# Designing a minibinder against a Streptococcus phage protein

The target is a phage protein from Streptococcus, possibly a single domain of it.

Target sequence: MTLEIIRTTKLEGHLKVGEETVKVMVAEFDANGRAHRNEWINNDELYNANRKEMRKQERAFQNKVFEIEDEILASLPAADESAED

Starting minibinder, 93 residues: SLSEYEERLKKLPPITIKLSDDVIAIVEFDEENGKGFFDFEIKTKNFTGYIILDVDLNVKFLLVLGNLSVDLLKPYVDQVKAISKSLIEKYKQ

Co-folded model of the target and the binder:
């Protein structure tokens, strides 16, 4: 009998024009640090009217996702099943 | 800092390019920390993905939305590199 505890991390990014949320981005990190990305646009007209700035902020969100992936990977114990026992 | 041709690329509006009957790319050139890059959004009926290329045409990252493999972007990598090279050559003159 074995206990396996899995902790997960989730990031949400909300892109707003004024007070309106125009796009939501989500990253959910698995135990190996791999991010699964989803997103949806709530207002296509406002998104497209501001596309260059939207893309800039989306890239910033993705860079944060990469940082979190690196942090999770760096925090994992060695996964070498031959030597670590 | 950006070169003269990179500054010209940065001023362009998004360019929509039809890669095939059902696939489009939306490309913009932008800059972060003095480094220029091409930002491609690849839209298909089955997925949306992103390809970032530096000005040397190296892939900086690949992303496919959803629980899907980045391998879905492989068929488009050579095409987006060719588009980026063409844009560089056009604006270097």
């Amino acid at each position: 009998m074995t206990l396996e505890i899995i902790r997960t991390t989730k990031l949400e990014g909300h892109l707003k024009v004024g007070e309106e949320t125009v796009k939501v981005m989500v990253a959910e990190f698995d135990a190996n640090g791999r991010a699964h990305r989803n997103e949806w646009i709530n207002n296509d007209e406002l998104y497209n009217a501001n596309r260059k700035e939207m893309r800039k902020q989306e890239r910033a969100f993705q860079n944060k996702v990469f940082e979190i992936e690196d942090e999770i990977l760096a925090s994992l114990p060695a996964a070498d099943e031959s030597a670590e026992d | 800092s950006l070169s003269e041709y990179e500054e010209r690329l940065k001023k362009l509006p998004p360019i929509t390019i039809k890669l095939s009957d059902d696939v489009i790319a939306i490309v913009e050139f932008d800059e972060e920390n003095g480094k220029g890059f091409f930002d491609f959004e690849i839209k298909t009926k089955n997925f949306t993905g992103y390809i970032i290329l530096d000005v040397d045409l190296n892939v900086k990252f690949l992303l496919v939305l959803g629980n899907l493999s980045v391998d879905l972007l492989k068929p488009y990598v050579d095409q987006v590199k060719a588009i980026s090279k063409s844009l560089i050559e056009k604006y270097k003159q």

The site has a helical part, rich in positive charge from target R51, K52, R55, K56 and R59, with Q62 and F66 further along. Beside it, target strands contribute K23, H36, R37 and the acidic E39. The binder meets this surface mostly with its own strands and loops.

Every structure and binding effect described here is predicted by computation, not measured. Each variant is made from, and compared with, the best design so far, called the parent. Mutations are always in the binder.

## 1. D39->P

Binder D39, on strand 3, forms salt bridges with target R55 and R59. With proline there, the variant ranks far worse and has no reliable binding pose. Proline removes both the charge and a backbone NH, so the strand may suffer along with the salt bridges.

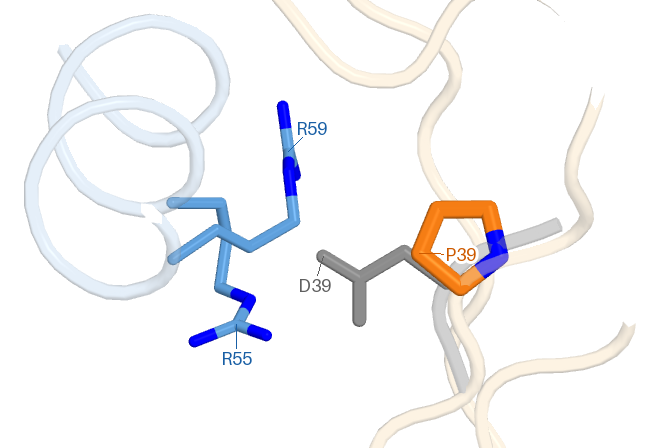
D39->P laid onto the parent's pose near target R55 and R59, with the old side chain gray, the new one orange and target residues blue. In every panel, a dashed line is a polar contact in that particular model; the text goes by what most predictions agree on, which may be fewer bonds.

## 2. P14->D

Binder P14 sits in a loop and rests against target R51. Aspartate is expected to hurt badly, and its contacts are uncertain. An acid near arginine looks attractive, but proline's rigidity or packing may matter more here.

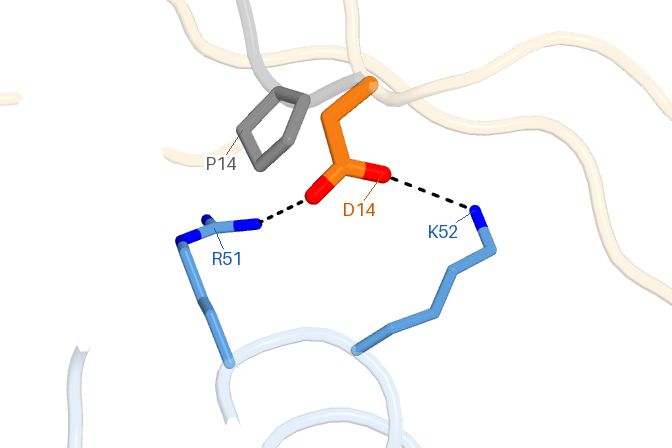
P14->D beside target R51 and K52.

## 3. P14->R

The same proline next to target R51 now becomes arginine. This too ranks far worse, with no dependable pose. Since both charges fare poorly, losing the proline is the likelier cause.

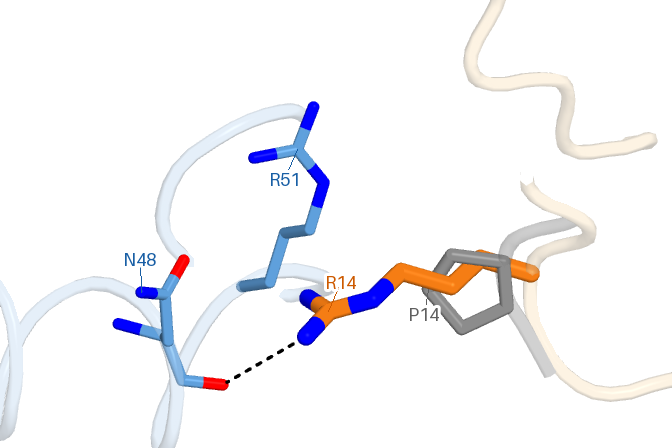
P14->R beside target N48 and R51.

## 4. E28->L

On strand 2, binder E28 makes a salt bridge with target R51 and lies against target K52. The leucine variant ranks better and becomes the parent.

L28 nestles against target K52 and R55. Elsewhere, binder I52 gains contact with target R59, and binder K43 comes near the like-charged target R51. Lysine and arginine carry their charges on long hydrocarbon stems, and covering those stems plausibly outweighs the lost salt bridge.

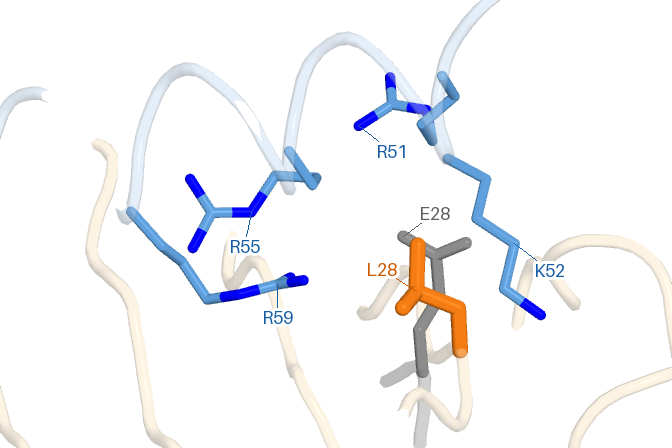
E28->L among target R51, K52, R55 and R59.

## 5. D39->S

In the parent carrying L28, serine replaces the aspartate that pairs with target R55 and R59. The result ranks far worse and cannot be placed reliably. Serine suits a strand much better than proline does, which points to the missing charge as their shared problem.

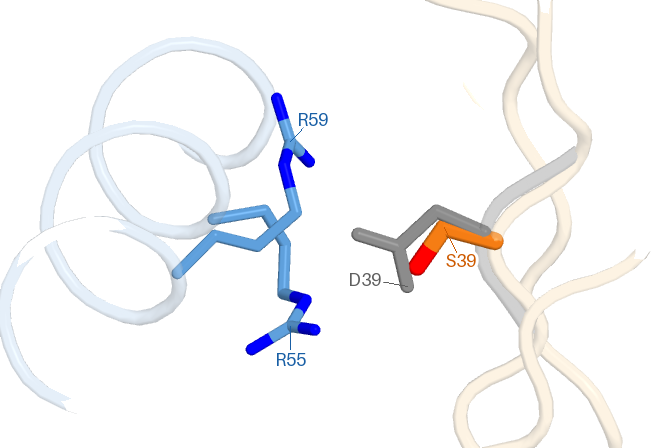
D39->S overlaid on the parent's pose, with target R55 and R59.

## 6. I26->M + L28->I + E32->P

Along binder strand 2, I26 touches target R51, L28 covers target K52 and R55, and E32 pairs with target R59. Together the mutations are expected to hurt greatly, leaving no trustworthy pose. Trading a strand's acid for proline is suspect, but the effects cannot be separated.

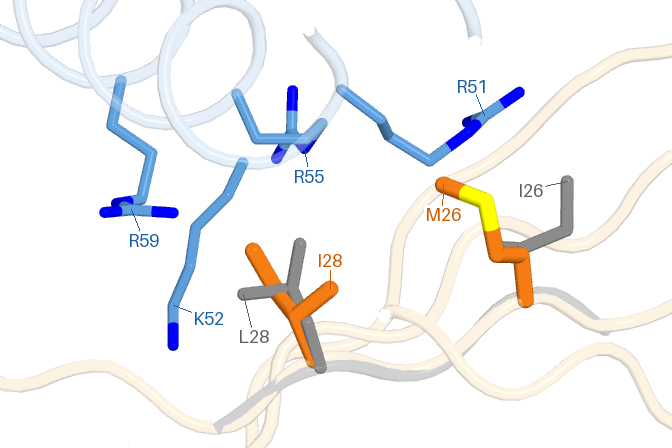
L28->I and I26->M on the parent's pose, with target R51, K52, R55 and R59.

## 7. L28->Y

Tyrosine takes the place of the leucine lying against target K52 and R55. The variant ranks far worse, and its interface is unresolved. Perhaps a large, rigid ring does not fit where leucine does.

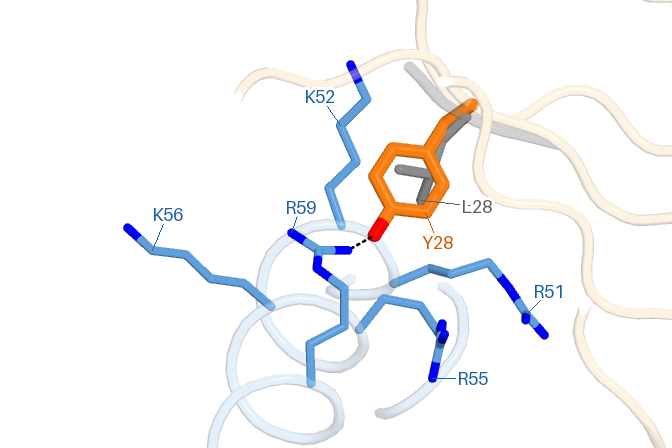
L28->Y among target R51, K52, R55, K56 and R59.

## 8. K10->E + E41->R + N67->L

Binder K10, in helix 1, hydrogen-bonds through its backbone to target K52. Binder E41, on strand 3, pairs with target R51, and binder loop residue N67 touches target H36. This combination ranks far worse, without a credible pose. Repulsion between the new arginine and target R51 is one possible cause, though the other mutations may contribute.

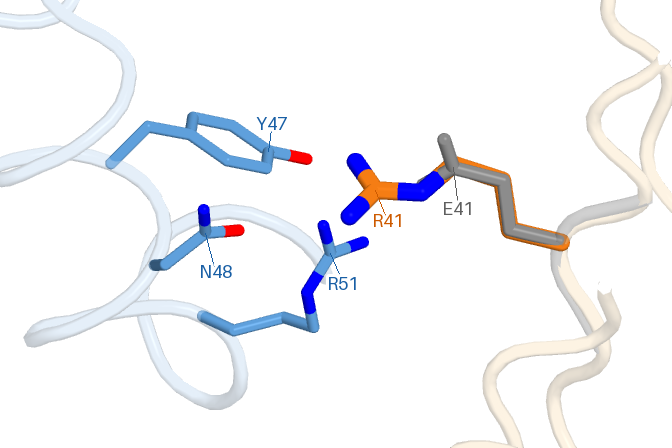
E41->R on the parent's pose, near target Y47, N48 and R51.

## 9. D39->Q

The aspartate bridging target R55 and R59 becomes glutamine. This is expected to hurt severely, and no clear binding mode emerges. Glutamine can hydrogen-bond but is neutral, like serine and proline, strengthening the case for a negative charge here.

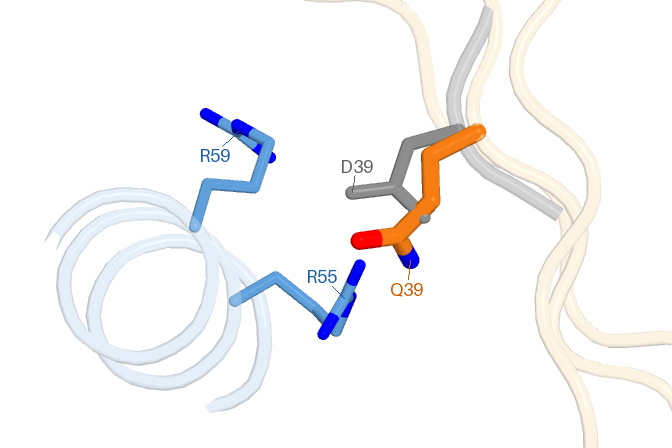
D39->Q on the parent's pose, facing target R55 and R59.

## 10. I26->S + F29->K + D30->E

On binder strand 2, I26 contacts target R51, the F29 backbone hydrogen-bonds to target K52, and D30 pairs with target R59. The variant ranks far worse and its placement is uncertain. Removing hydrophobic side chains could weaken the fold or interface, and the longer acid could be misaligned; none is tested alone.

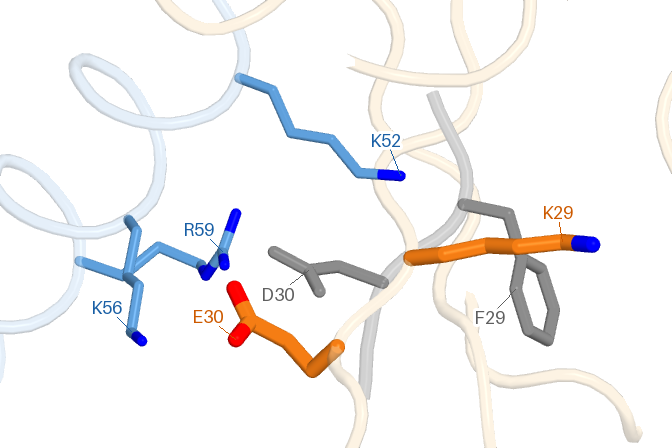
D30->E and F29->K on the parent's pose, with target K52, K56 and R59.

## 11. F37->P

Binder F37, on strand 3, leans on target R59. Proline ranks far worse, giving no reliable complex. It probably distorts the strand that also carries binder D39, besides offering less packing surface.

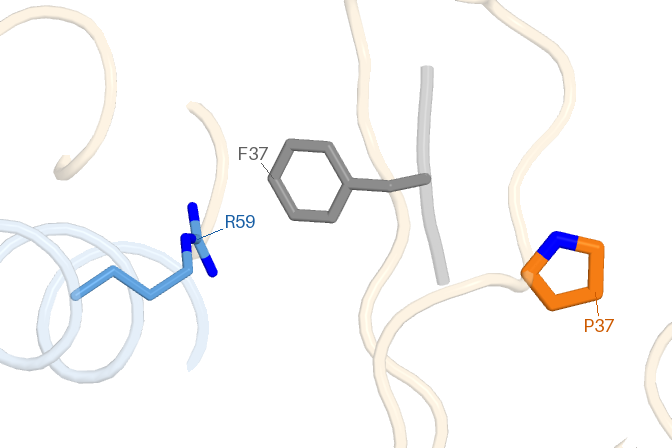
F37->P overlaid on the parent's pose beside target R59.

## 12. P14->Y + I26->W + E41->Q

Binder P14 and I26 both press against target R51, while binder E41 forms a salt bridge with it. Changing them together is expected to hurt badly, and the new contacts cannot be read. Added bulk and lost charge may both spoil the space around that arginine.

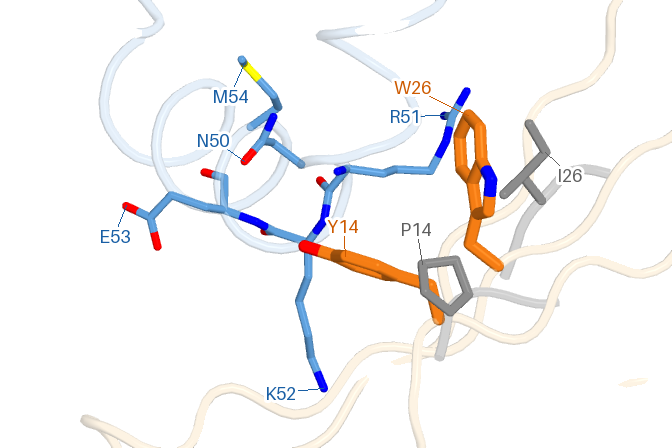
P14->Y and I26->W on the parent's pose, along target N50 to M54.

## 13. D30->S

Here the salt bridge from binder D30 to target R59 gives way to a small, neutral serine. The variant ranks far worse, with no settled pose. Binder E32 and D39 apparently cannot make up for this acid, although they pair with the same arginine.

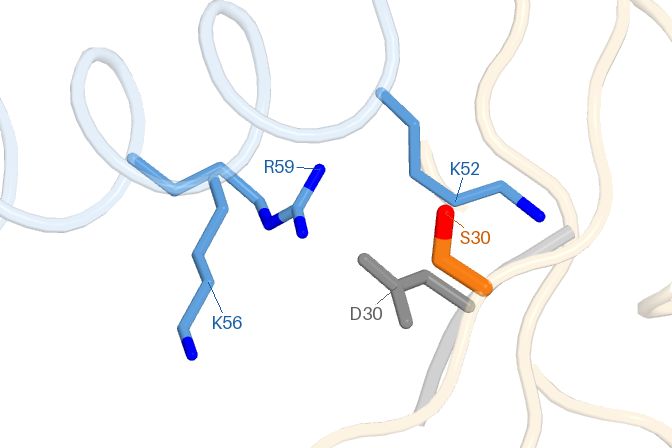
D30->S near target K52, K56 and R59.

## 14. E41->R

Binder E41, the partner of target R51, has its charge reversed, this time alone. Arginine ranks far worse and yields no convincing pose. Attraction has probably turned to repulsion. This mutation could by itself account for variant 8, though that does not clear its companions there.

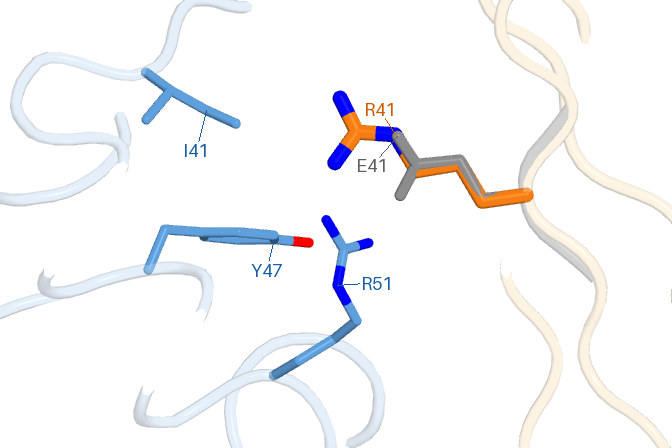
E41->R on the parent's pose, with target I41, Y47 and R51.

## 15. E32->L

Binder E32, on strand 2, makes a salt bridge with target R59. Leucine is expected to hurt greatly, leaving the binding geometry uncertain. The same swap helps at binder position 28, where leucine finds stems to cover; here the charge seems to be what counts.

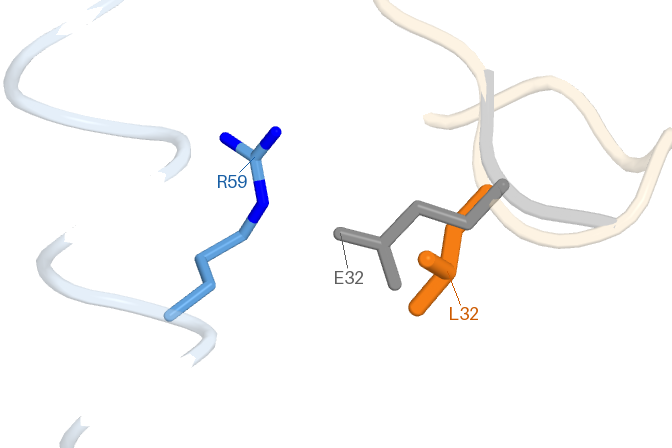
E32->L on the parent's pose beside target R59.

## 16. F37->I + L65->R + L68->K

Binder F37 rests on target R59. In a binder loop, L65 touches target E39, while L68 has no lasting target contact. The variant ranks better, and all three mutations pass into the new parent.

I37 keeps the contact with target R59, so a ring is not essential there. R65 adds a salt bridge to target E39, despite lying near the positive target K23, and K68 still has no steady partner. Binder D30 gains a salt bridge to target K56, the binder E31 backbone hydrogen-bonds to that lysine, and binder E32 settles against target R59. Hydrogen bonds are lost between binder Y50 and target E39, and between the backbones of binder G66 and target R37. The new charge pairs may explain the gain, but no single mutation can be credited.

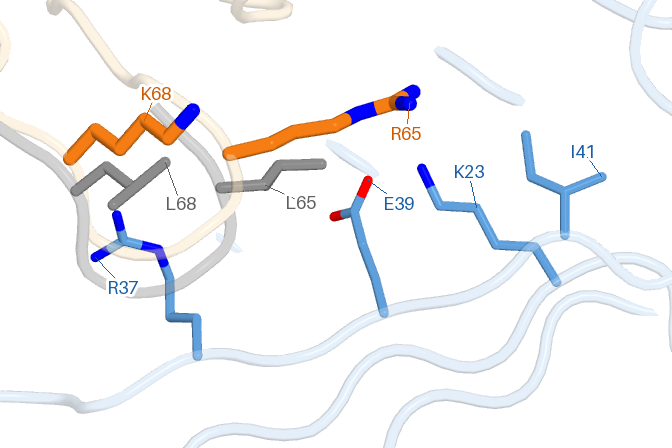
L65->R and L68->K with target K23, R37, E39 and I41.

## 17. L63->R

Binder L63, on strand 5, lies against target R37 and Q62. Arginine is expected to help, and it is kept.

R63 joins binder R65 in pairing with target E39. That salt bridge presumably outweighs the nearby like charge of target R37 and the loss of binder V64's backbone hydrogen bond to that arginine.

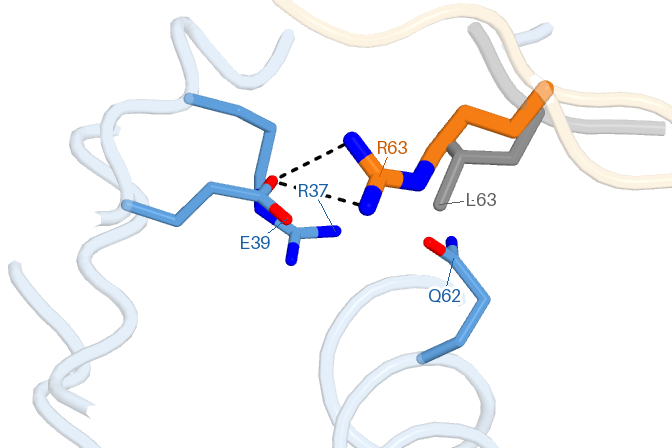
L63->R with target R37, E39 and Q62.

## What this target wants

The best design is variant 17, which carries E28->L + F37->I + L63->R + L65->R + L68->K. It ranks far better than the start, and its interface is predicted with confidence.

Final sequence: SLSEYEERLKKLPPITIKLSDDVIAIVLFDEENGKGIFDFEIKTKNFTGYIILDVDLNVKFLRVRGNKSVDLLKPYVDQVKAISKSLIEKYKQ

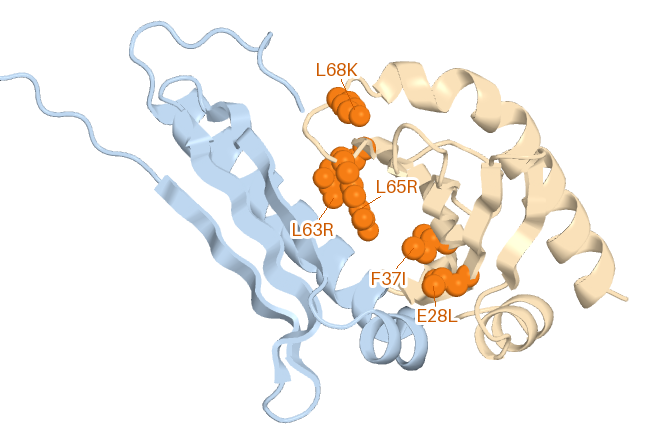
The whole final complex, with the target pale blue, the binder pale orange and side chains that differ from the start as orange spheres.

The predictions favor acids facing the target's basic helical surface: binder D30, E32 and D39 around target R55, K56 and R59, and binder E41 at target R51. Each of these ranks far worse when its charge alone is removed or reversed by mutation.

Among those acids, they favor moderately sized hydrophobic side chains, with binder L28 on target K52 and R55 and binder I37 on target R59. Binder P14 is best retained beside target R51. Binder I26, Y50, F61 and N67 also make contact, though their individual importance is untested. Toward the target's strands the preferred charge flips, with arginines at binder positions 63 and 65 reaching target E39; the evidence is more direct for 63.

The predictions argue against neutralizing or reversing the key acids, putting proline into the contacting strands, and placing a bulky ring such as tyrosine at binder position 28.